# Reviewing a minibinder against a PPOX class oxidoreductase

The binder covers a stretch of β-strands on its target, together with the loops and helices around them. This surface is rich in arginine and lysine, interspersed with small polar, aliphatic and aromatic side chains. It belongs to a TIGR03618 family F420-dependent PPOX class oxidoreductase from Chloroflexota. All structures and binding outcomes here come from computation, and none from experiment.

Target sequence: MPNIDDITPALAQQNTVVFTTYRRDGMPQQSLVSAGRFEDGFAFTTRMRNAKYLNLRRDPRCAMMLIGAGYRGYAVLDGEADVRSPETAEPDQLRLDLRAVYQAAAGREHPDWAEYDAVMAEQGRAVILLRPARIVAQGLG

Starting binder, a helical design of 89 residues: DDEYEDFFEDIGKLLLLAVNEKDEKYREFFYEMAKNLMYSDKMKEYLSDGDNGKEFIKRVKEDAKHFAFKEELERFLELFEELYDEFFQ

Predicted complex (target, then binder):
């Protein structure tokens, strides 16, 4: 059975994934996110006004689907989101978490962390951390 | 739920994938996906209403400046301009 360590190298090669949340009517709502390895799961940032954020505040169930580099193989991870935002998290820790998630997803440091912090605060950005409860993978390696 | 914010981000991410893709076939694929999402009936209706089209263009450019740098950003902005100039003819 695949585990987090099998997923991390694939994500480092191609970090854009399909992310699934659930609308009020129970139907899935999917979008693209840039994800990176963070703590014991995978995380990305989004704005509090995005549908995916609003959906997760109501219903923390979610999933990610990664298509492997070269479009070989895939993984699906599902579980519940840990939502860290101006509404739920300590400001100083959120600032650090946002930086760490950016660096993990982008594979590089931001050229101006002070500017990054200011923009993330202005945009009302949150960290969404998925800790996988289940992983299904085929063909990643 | 403001699903249009997610659509703005989707279009931007697809264009960024196109800019960074080394294989021409996959570059064209990502660009065409962004175009198809933008040309969907729902997006056309939304972008044609009031100032939504102008706000869309502004938002995508602002986001790109924080996630793309130097040559990558230049390529992104050129590709995005091509997309929206064609759309808003």
């Amino acid at each position: 059975m695949p585990n987090i360590d099998d997923i991390t190298p694939a994500l480092a090669q191609q970090n854009t994934v399909v992310f699934t949340t659930y609308r009020r009517d129970g139907m899935p709502q999917q979008s693209l996110v840039s994800a990176g390895r963070f703590e014991d799961g995978f995380a990305f940032t989004t704005r509090m006004r995005n549908a995916k954020y609003l959906n997760l505040r109501r219903d923390p169930r979610c999933a990610m689907m990664l298509i492997g580099a070269g479009y070989r193989g895939y993984a699906v991870l599902d579980g519940e989101a840990d939502v860290r935002s101006p509404e739920t998290a300590e400001p100083d820790q959120l600032r650090l978490d946002l930086r760490a998630v950016y660096q993990a997803a982008a594979g590089r440091e931001h050229p101006d962390w002070a500017e990054y912090d200011a923009v993330m605060a202005e945009q009302g950005r949150a960290v969404i951390l998925l800790r996988p409860a289940r992983i299904v993978a085929q063909g990643l390696g | 739920d403001d699903e249009y914010e997610d659509f703005f981000e989707d279009i931007g991410k697809l264009l960024l994938l196109a800019v960074n893709e080394k294989d021409e076939k996959y570059r064209e694929f990502f660009y065409e996906m962004a175009k198809n999402l933008m040309y969907s009936d729902k997006m056309k209706e939304y972008l044609s209403d009031g100032d939504n089209g102008k706000e869309f263009i502004k938002r995508v450019k602002e986001d790109a400046k924080h996630f793309a740098f130097k040559e990558e950003l230049e390529r992104f902005l050129e590709l995005f301009e091509e997309l929206y100039d064609e759309f808003f003819q």

The binder's first helix lies across the target strand carrying Ser31 to Ser34 and reaches the target's Arg47 to Lys52 segment. Helix 2 meets target Tyr71. Helix 4, the following loop and helix 5 extend from target Arg47 toward Tyr102, Arg108 and Val119.

Every mutation is in the binder. Each mutant is compared with the parent, meaning the best design at that point.

## Y26F

Y26F leaves predicted binding essentially unchanged. Binder Tyr26, in helix 2, rests against target Tyr71, and phenylalanine does the same. The ring appears sufficient for this contact, with the hydroxyl adding little. The parent keeps its tyrosine.

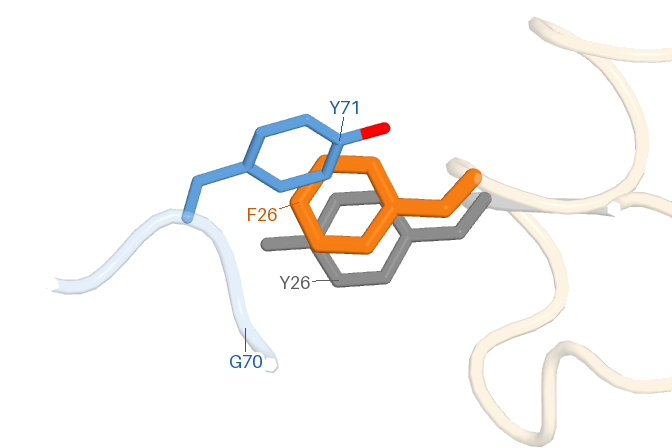
Y26F beside target Gly70 and Tyr71, with the old side chain in gray, the new one in orange and target residues in blue. In every panel, a dashed line is a polar contact in that particular model; only those that persist from model to model count as bonds in the text.

## E72W

The predicted effect of E72W is negative. In the parent, Glu72 of helix 5 forms a salt bridge with target Arg108, whereas the mutant cannot be placed reliably on the target. Tryptophan removes the charge and adds a bulky ring, and either change could be responsible. The mutation is dropped.

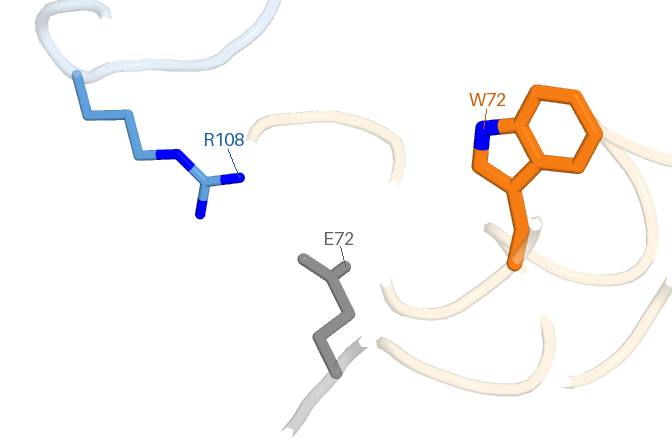
E72W near target Arg108, with the mutant laid onto the parent's pose.

## L14M/F30V

Together, L14M/F30V are predicted to weaken binding greatly. Binder Leu14 in helix 1 sits against target Leu32, and binder Phe30 in helix 2 leans on target Tyr71. With a flexible methionine and a smaller valine in their places, no dependable binding arrangement emerges. Poorer hydrophobic packing is a plausible cause, but the two effects cannot be separated. Neither mutation is kept.

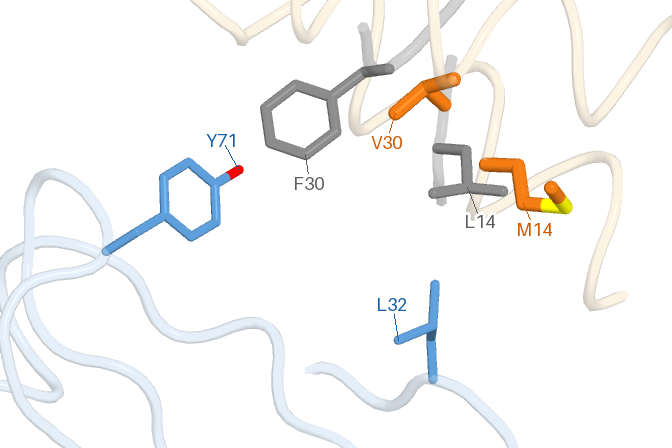
L14M/F30V with target Leu32 and Tyr71.

## F67W

With F67W, predicted binding stays about the same. Binder Phe67 in helix 4 touches target Tyr102, while tryptophan finds no consistent partner. Binder Phe69 gains contact with target Ala106, but helix 1 loses the salt bridge from Glu9 to target Arg125, along with the packing of Asp10 and Lys13 against target Leu32 and Val33. The contacts do not explain why these losses cost so little. Phe67 stays.

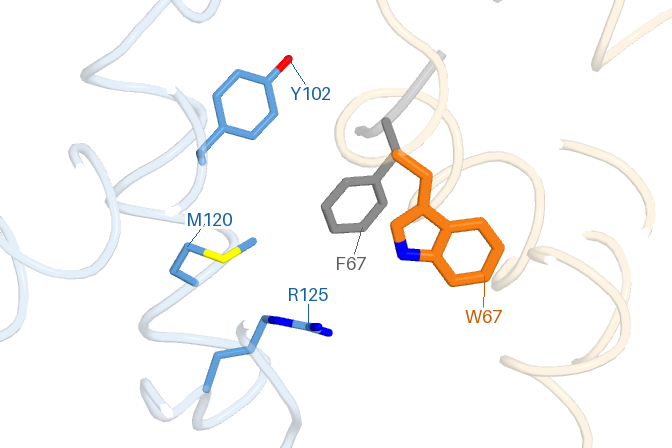
F67W among target Tyr102, Met120 and Arg125.

## D6K/F67H

Predicted binding is sharply reduced by D6K/F67H. In helix 1, binder Asp6 hydrogen-bonds to target Asn50 and the backbone of Ala51 and Lys52, and also pairs with the charge of Lys52. Lysine cannot accept such hydrogen bonds and would probably be repelled. Histidine, meanwhile, puts a more polar ring where binder Phe67 meets target Tyr102. The mutant has no reliable pose and is set aside, with each mutation's share unresolved.

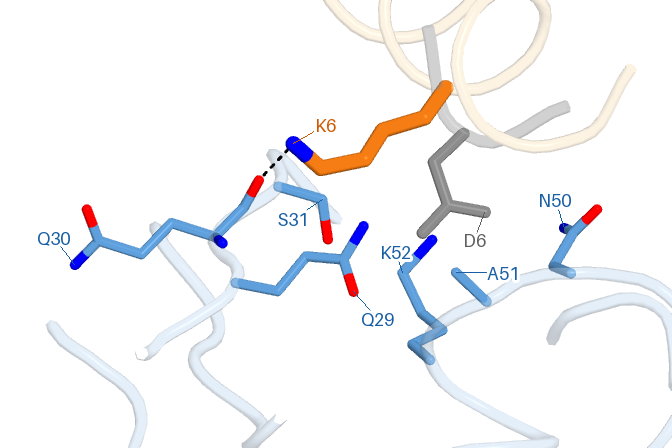
D6K with target Ser31, Asn50, Ala51 and Lys52.

## E3A

E3A is predicted to weaken binding. Binder Glu3, early in helix 1, only grazes target Gln29 and Ala51, yet the alanine mutant's placement is uncertain. Such light contacts do not account for the result, although losing a negative charge near a basic surface might. The starting design remains the parent.

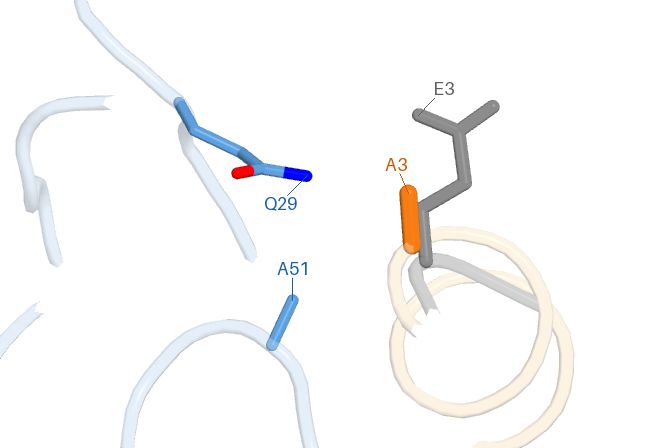
E3A near target Gln29 and Ala51.

## E5Y

Predicted binding is improved by E5Y. Binder Glu5 in helix 1 forms a salt bridge with target Arg47 and lies against target Arg49 and Asn50. Tyrosine gives up the bridge but keeps the packing, and binder Glu3 gains a salt bridge to target Arg23. A broad ring may cover this loop well enough to outweigh the lost charge pair. This mutant becomes the parent.

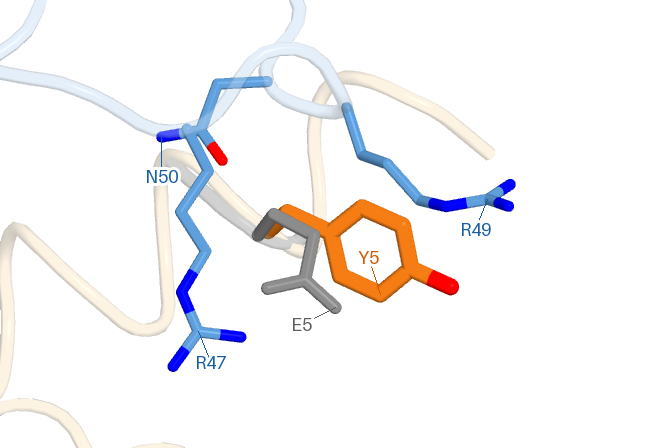
E5Y beside target Arg47, Arg49 and Asn50.

## E21D

The predicted effect of E21D is neutral. Glu21, in the binder loop after helix 1, has no lasting contact with the target, while the shorter aspartate hydrogen-bonds to target Tyr71. A bond at the edge of the interface may gain little over bonding to water. The mutation is not carried forward.

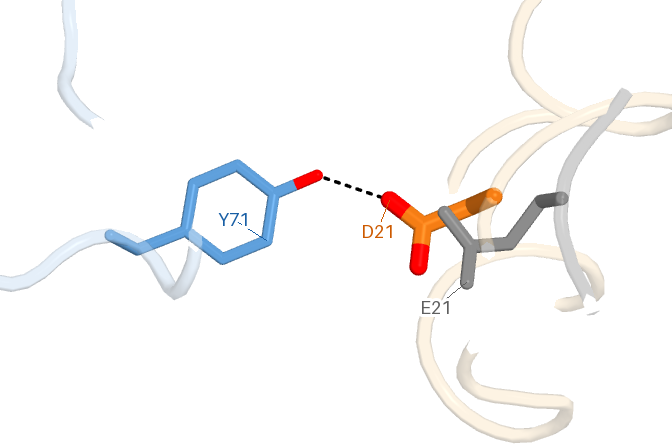
E21D with target Tyr71.

## L14Q/Y26F

L14Q/Y26F has a strongly negative predicted effect. The parent's Leu14 and Tyr26 contact target Leu32 and Tyr71, respectively, and the mutant finds no convincing position. Because Y26F alone is neutral in the starting design, L14Q is the likelier cause: its polar amide would be a poor partner for target Leu32. The parent stands.

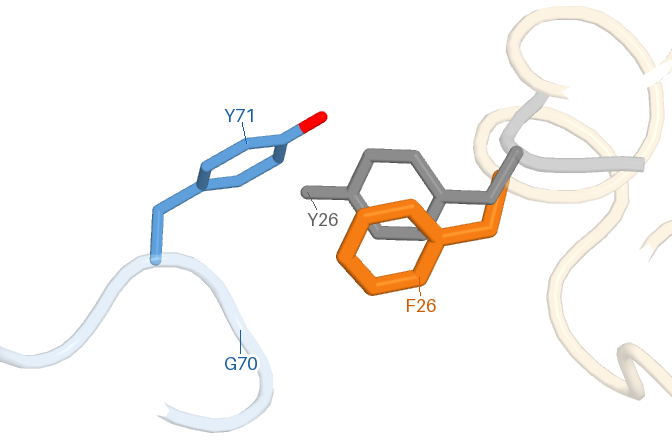
Y26F near target Gly70 and Tyr71, with the double mutant superimposed on the parent's pose.

## D10F/L17G

D10F/L17G greatly reduces predicted binding. Both positions are in helix 1, where Asp10 fits against target Ser31 and Leu32 and hydrogen-bonds to the Leu32 backbone, and Leu17 covers target Thr16. Phenylalanine cannot make that bond, while glycine removes a side chain and tends to destabilize helices. Either could explain why the complex is no longer modelled with confidence. Both mutations are discarded.

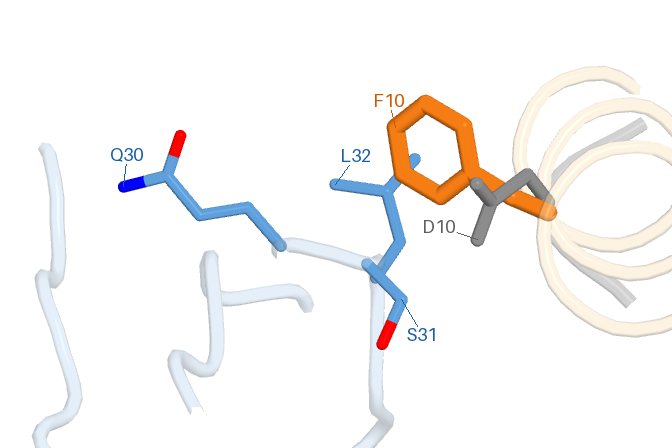
D10F beside target Gln30, Ser31 and Leu32, with the mutant laid onto the parent's pose.

## D6L/F29W

For D6L/F29W, predicted binding is much reduced. Leucine cannot reproduce the bonds from binder Asp6 to target Ala51 and Lys52, and the mutant has no trustworthy placement. Binder Phe29, in helix 2, makes no stable target contact. That points toward position 6, although tryptophan at 29 could disturb the binder's own fold. Neither is retained.

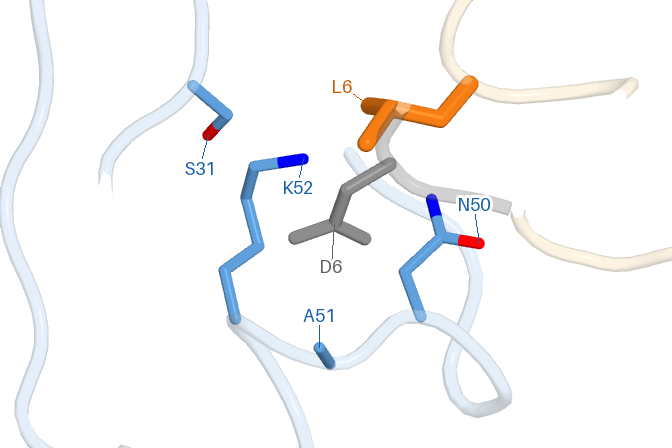
D6L among target Ser31, Asn50, Ala51 and Lys52.

## D10L

On its own, D10L is predicted to weaken binding severely. Binder Asp10 lies against target Ser31 and Leu32, and with leucine there the pose becomes uncertain. A hydrophobic side chain might seem a natural neighbor for target Leu32, but aspartate also bonds to that residue's backbone. The likely requirement is a compact hydrogen-bond acceptor, which fits the D10F/L17G result too. Asp10 stays.

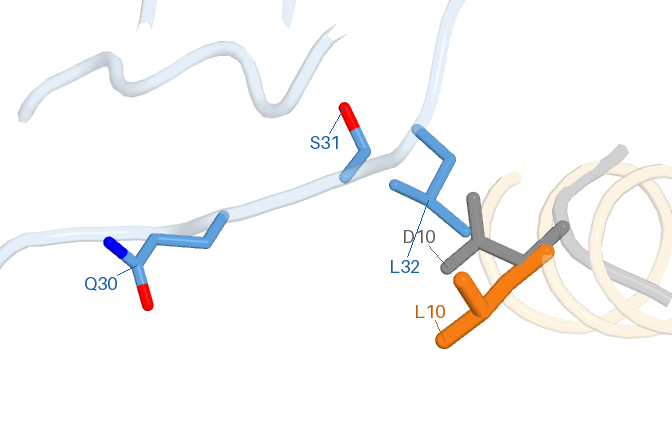
D10L with target Gln30, Ser31 and Leu32.

## D2G/F69E

D2G/F69E is predicted to strengthen binding greatly. Near the binder's N-terminus, Asp2 only brushes target Ala51, whereas Gly2 forms a backbone-to-backbone hydrogen bond with it, perhaps because glycine can adopt more conformations. In the loop after helix 4, binder Phe69 rests on target Arg108 and Pro111. Glu69 still lies along Arg108 and adds a salt bridge to it.

Elsewhere, binder Glu72 loses its own bridge to target Arg108, and binder Asp6 gains contact with target Ser31. Both mutations offer a plausible benefit, so neither takes sole credit. They join E5Y in the new parent.

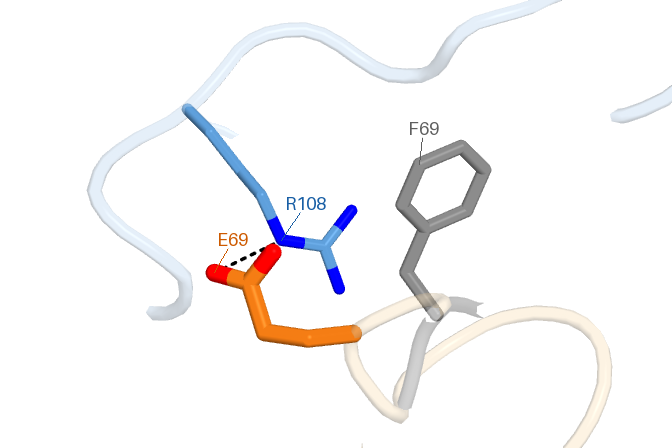
F69E beside target Arg108, with the earlier binder laid onto the mutant's pose.

## D63E

Predicted binding is reduced with D63E. Binder Asp63 in helix 4 forms salt bridges with target Arg47 and Arg125, and glutamate keeps the same partners, so the contacts leave the loss unexplained. The longer, more flexible side chain may fit less comfortably between the arginines. The parent retains aspartate.

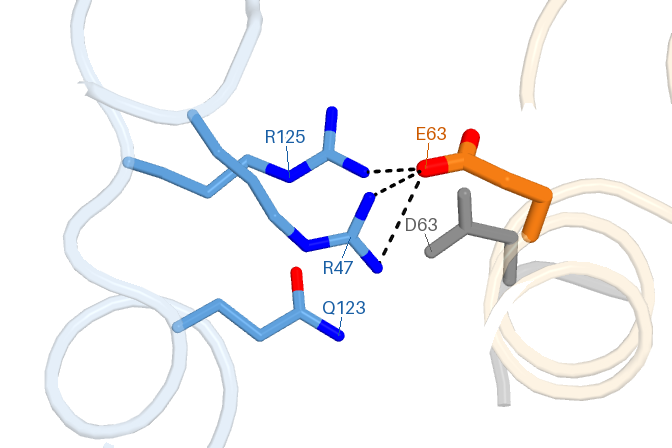
D63E with target Arg47, Gln123 and Arg125.

## H66S

The predicted effect of H66S is strongly negative. From helix 4, binder His66 hydrogen-bonds to target His110, presses against target Glu115 and Val119, and makes a backbone hydrogen bond to target Tyr102. Serine makes only glancing contacts in this region. It is probably too short to supply the ring's combination of packing and hydrogen bonding. His66 is kept.

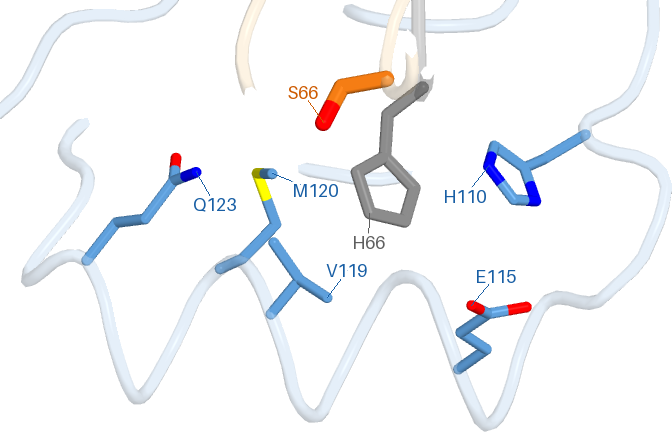
H66S among target His110, Glu115, Val119, Met120 and Gln123.

## D6Q/E9R

D6Q/E9R brings a large reduction in predicted binding. The parent's Asp6 and Glu9, about a turn apart on helix 1, both pair with target Lys52 and hydrogen-bond to target Asn50, and Glu9 also bonds to target Thr46. The mutations neutralize one charge and reverse the other, leaving no well-defined complex. A charge mismatch around target Lys52 is likely, though neither mutation is tested alone. The pair is rejected.

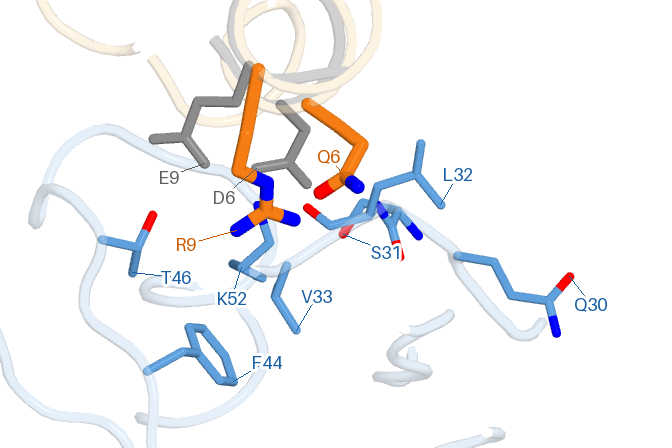
D6Q/E9R near target Ser31, Leu32, Thr46 and Lys52, with the mutant overlaid on the parent's pose.

## D1E/E55D

Predicted binding falls steeply with D1E/E55D. Binder Asp1 is in marginal contact with target Ala51, and Glu1 has no regular partner. In helix 4, binder Glu55 forms a salt bridge with target Arg49 that Asp55 does not make, and binder Arg59 also stops packing against target Arg47. Shorter reach at position 55 is a reasonable explanation, but D1E may contribute. The parent is unchanged.

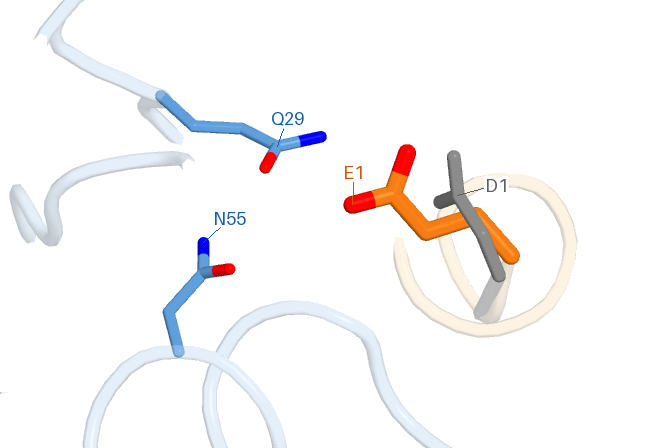
D1E near target Gln29 and Asn55.

## R59I

R59I has a positive predicted effect. Binder Arg59 in helix 4 lies against target Arg47 and hydrogen-bonds to target Asn50, but holds its positive charge close to target Arg47 and Arg49. Isoleucine keeps the packing on Arg47 without that charge. Relief from repulsion probably outweighs the lost hydrogen bond, and the mutation is kept.

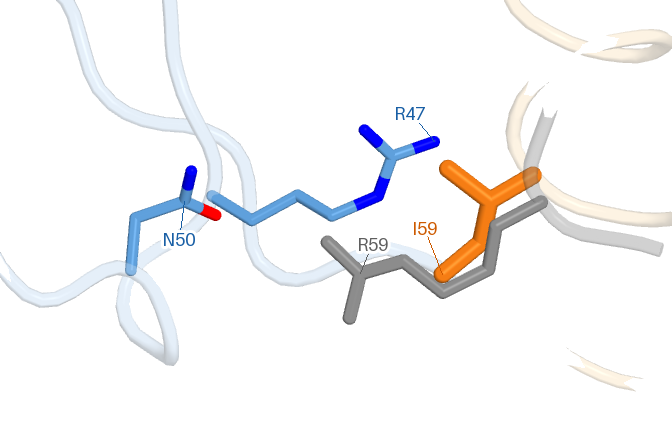
R59I beside target Arg47 and Asn50.

## D2G/E5Y/R59I/F69E and the target's preferences

The best design overall carries D2G/E5Y/R59I/F69E. Its predicted binding is greatly improved over the start, and its interface is modelled with confidence.

Final sequence: DGEYYDFFEDIGKLLLLAVNEKDEKYREFFYEMAKNLMYSDKMKEYLSDGDNGKEFIKIVKEDAKHFAEKEELERFLELFEELYDEFFQ

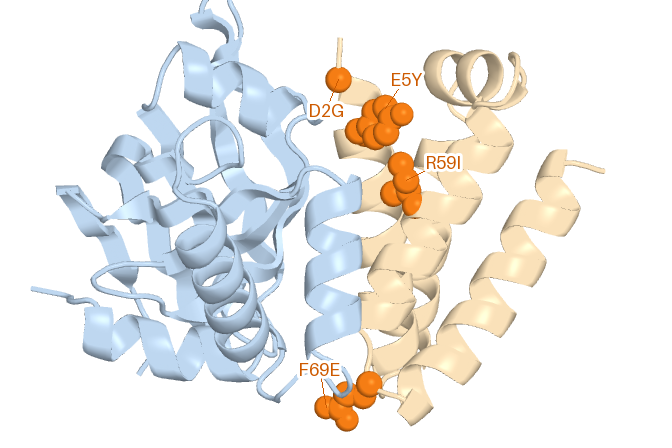
The whole final complex, with the target in pale blue, the binder in pale orange and side chains that differ from the start as orange spheres.

The predictions favor a binder that meets this basic surface with well-placed acids. On helix 1, these are Asp6 and Glu9 around target Lys52, and Asp10 at the backbone of target Leu32. The evidence is most direct for Asp10, since the other two are changed only in double mutants. On helix 4, length seems to matter as well as charge: aspartate is preferred at 63 beside target Arg47 and Arg125, while glutamate at 55 reaches target Arg49.

For packing, the predictions favor binder Tyr5 over target Arg49 and Asn50, an uncharged Ile59 against target Arg47, and the His66 ring between target His110 and Val119. Binder Leu14 on target Leu32 also appears worth preserving. Binder Gly2 and Glu69 are favored as a pair, engaging target Ala51 and Arg108. There is some freedom among aromatics, with phenylalanine tolerated at binder position 26 and tryptophan at 67.

The same predictions argue against positive charge facing target Arg47, Arg49 or Lys52, and against hydrophobic replacements for the binder's backbone-bonding aspartates. They also disfavor alanine at binder position 3, tryptophan at 72 and a side chain as small as serine at 66.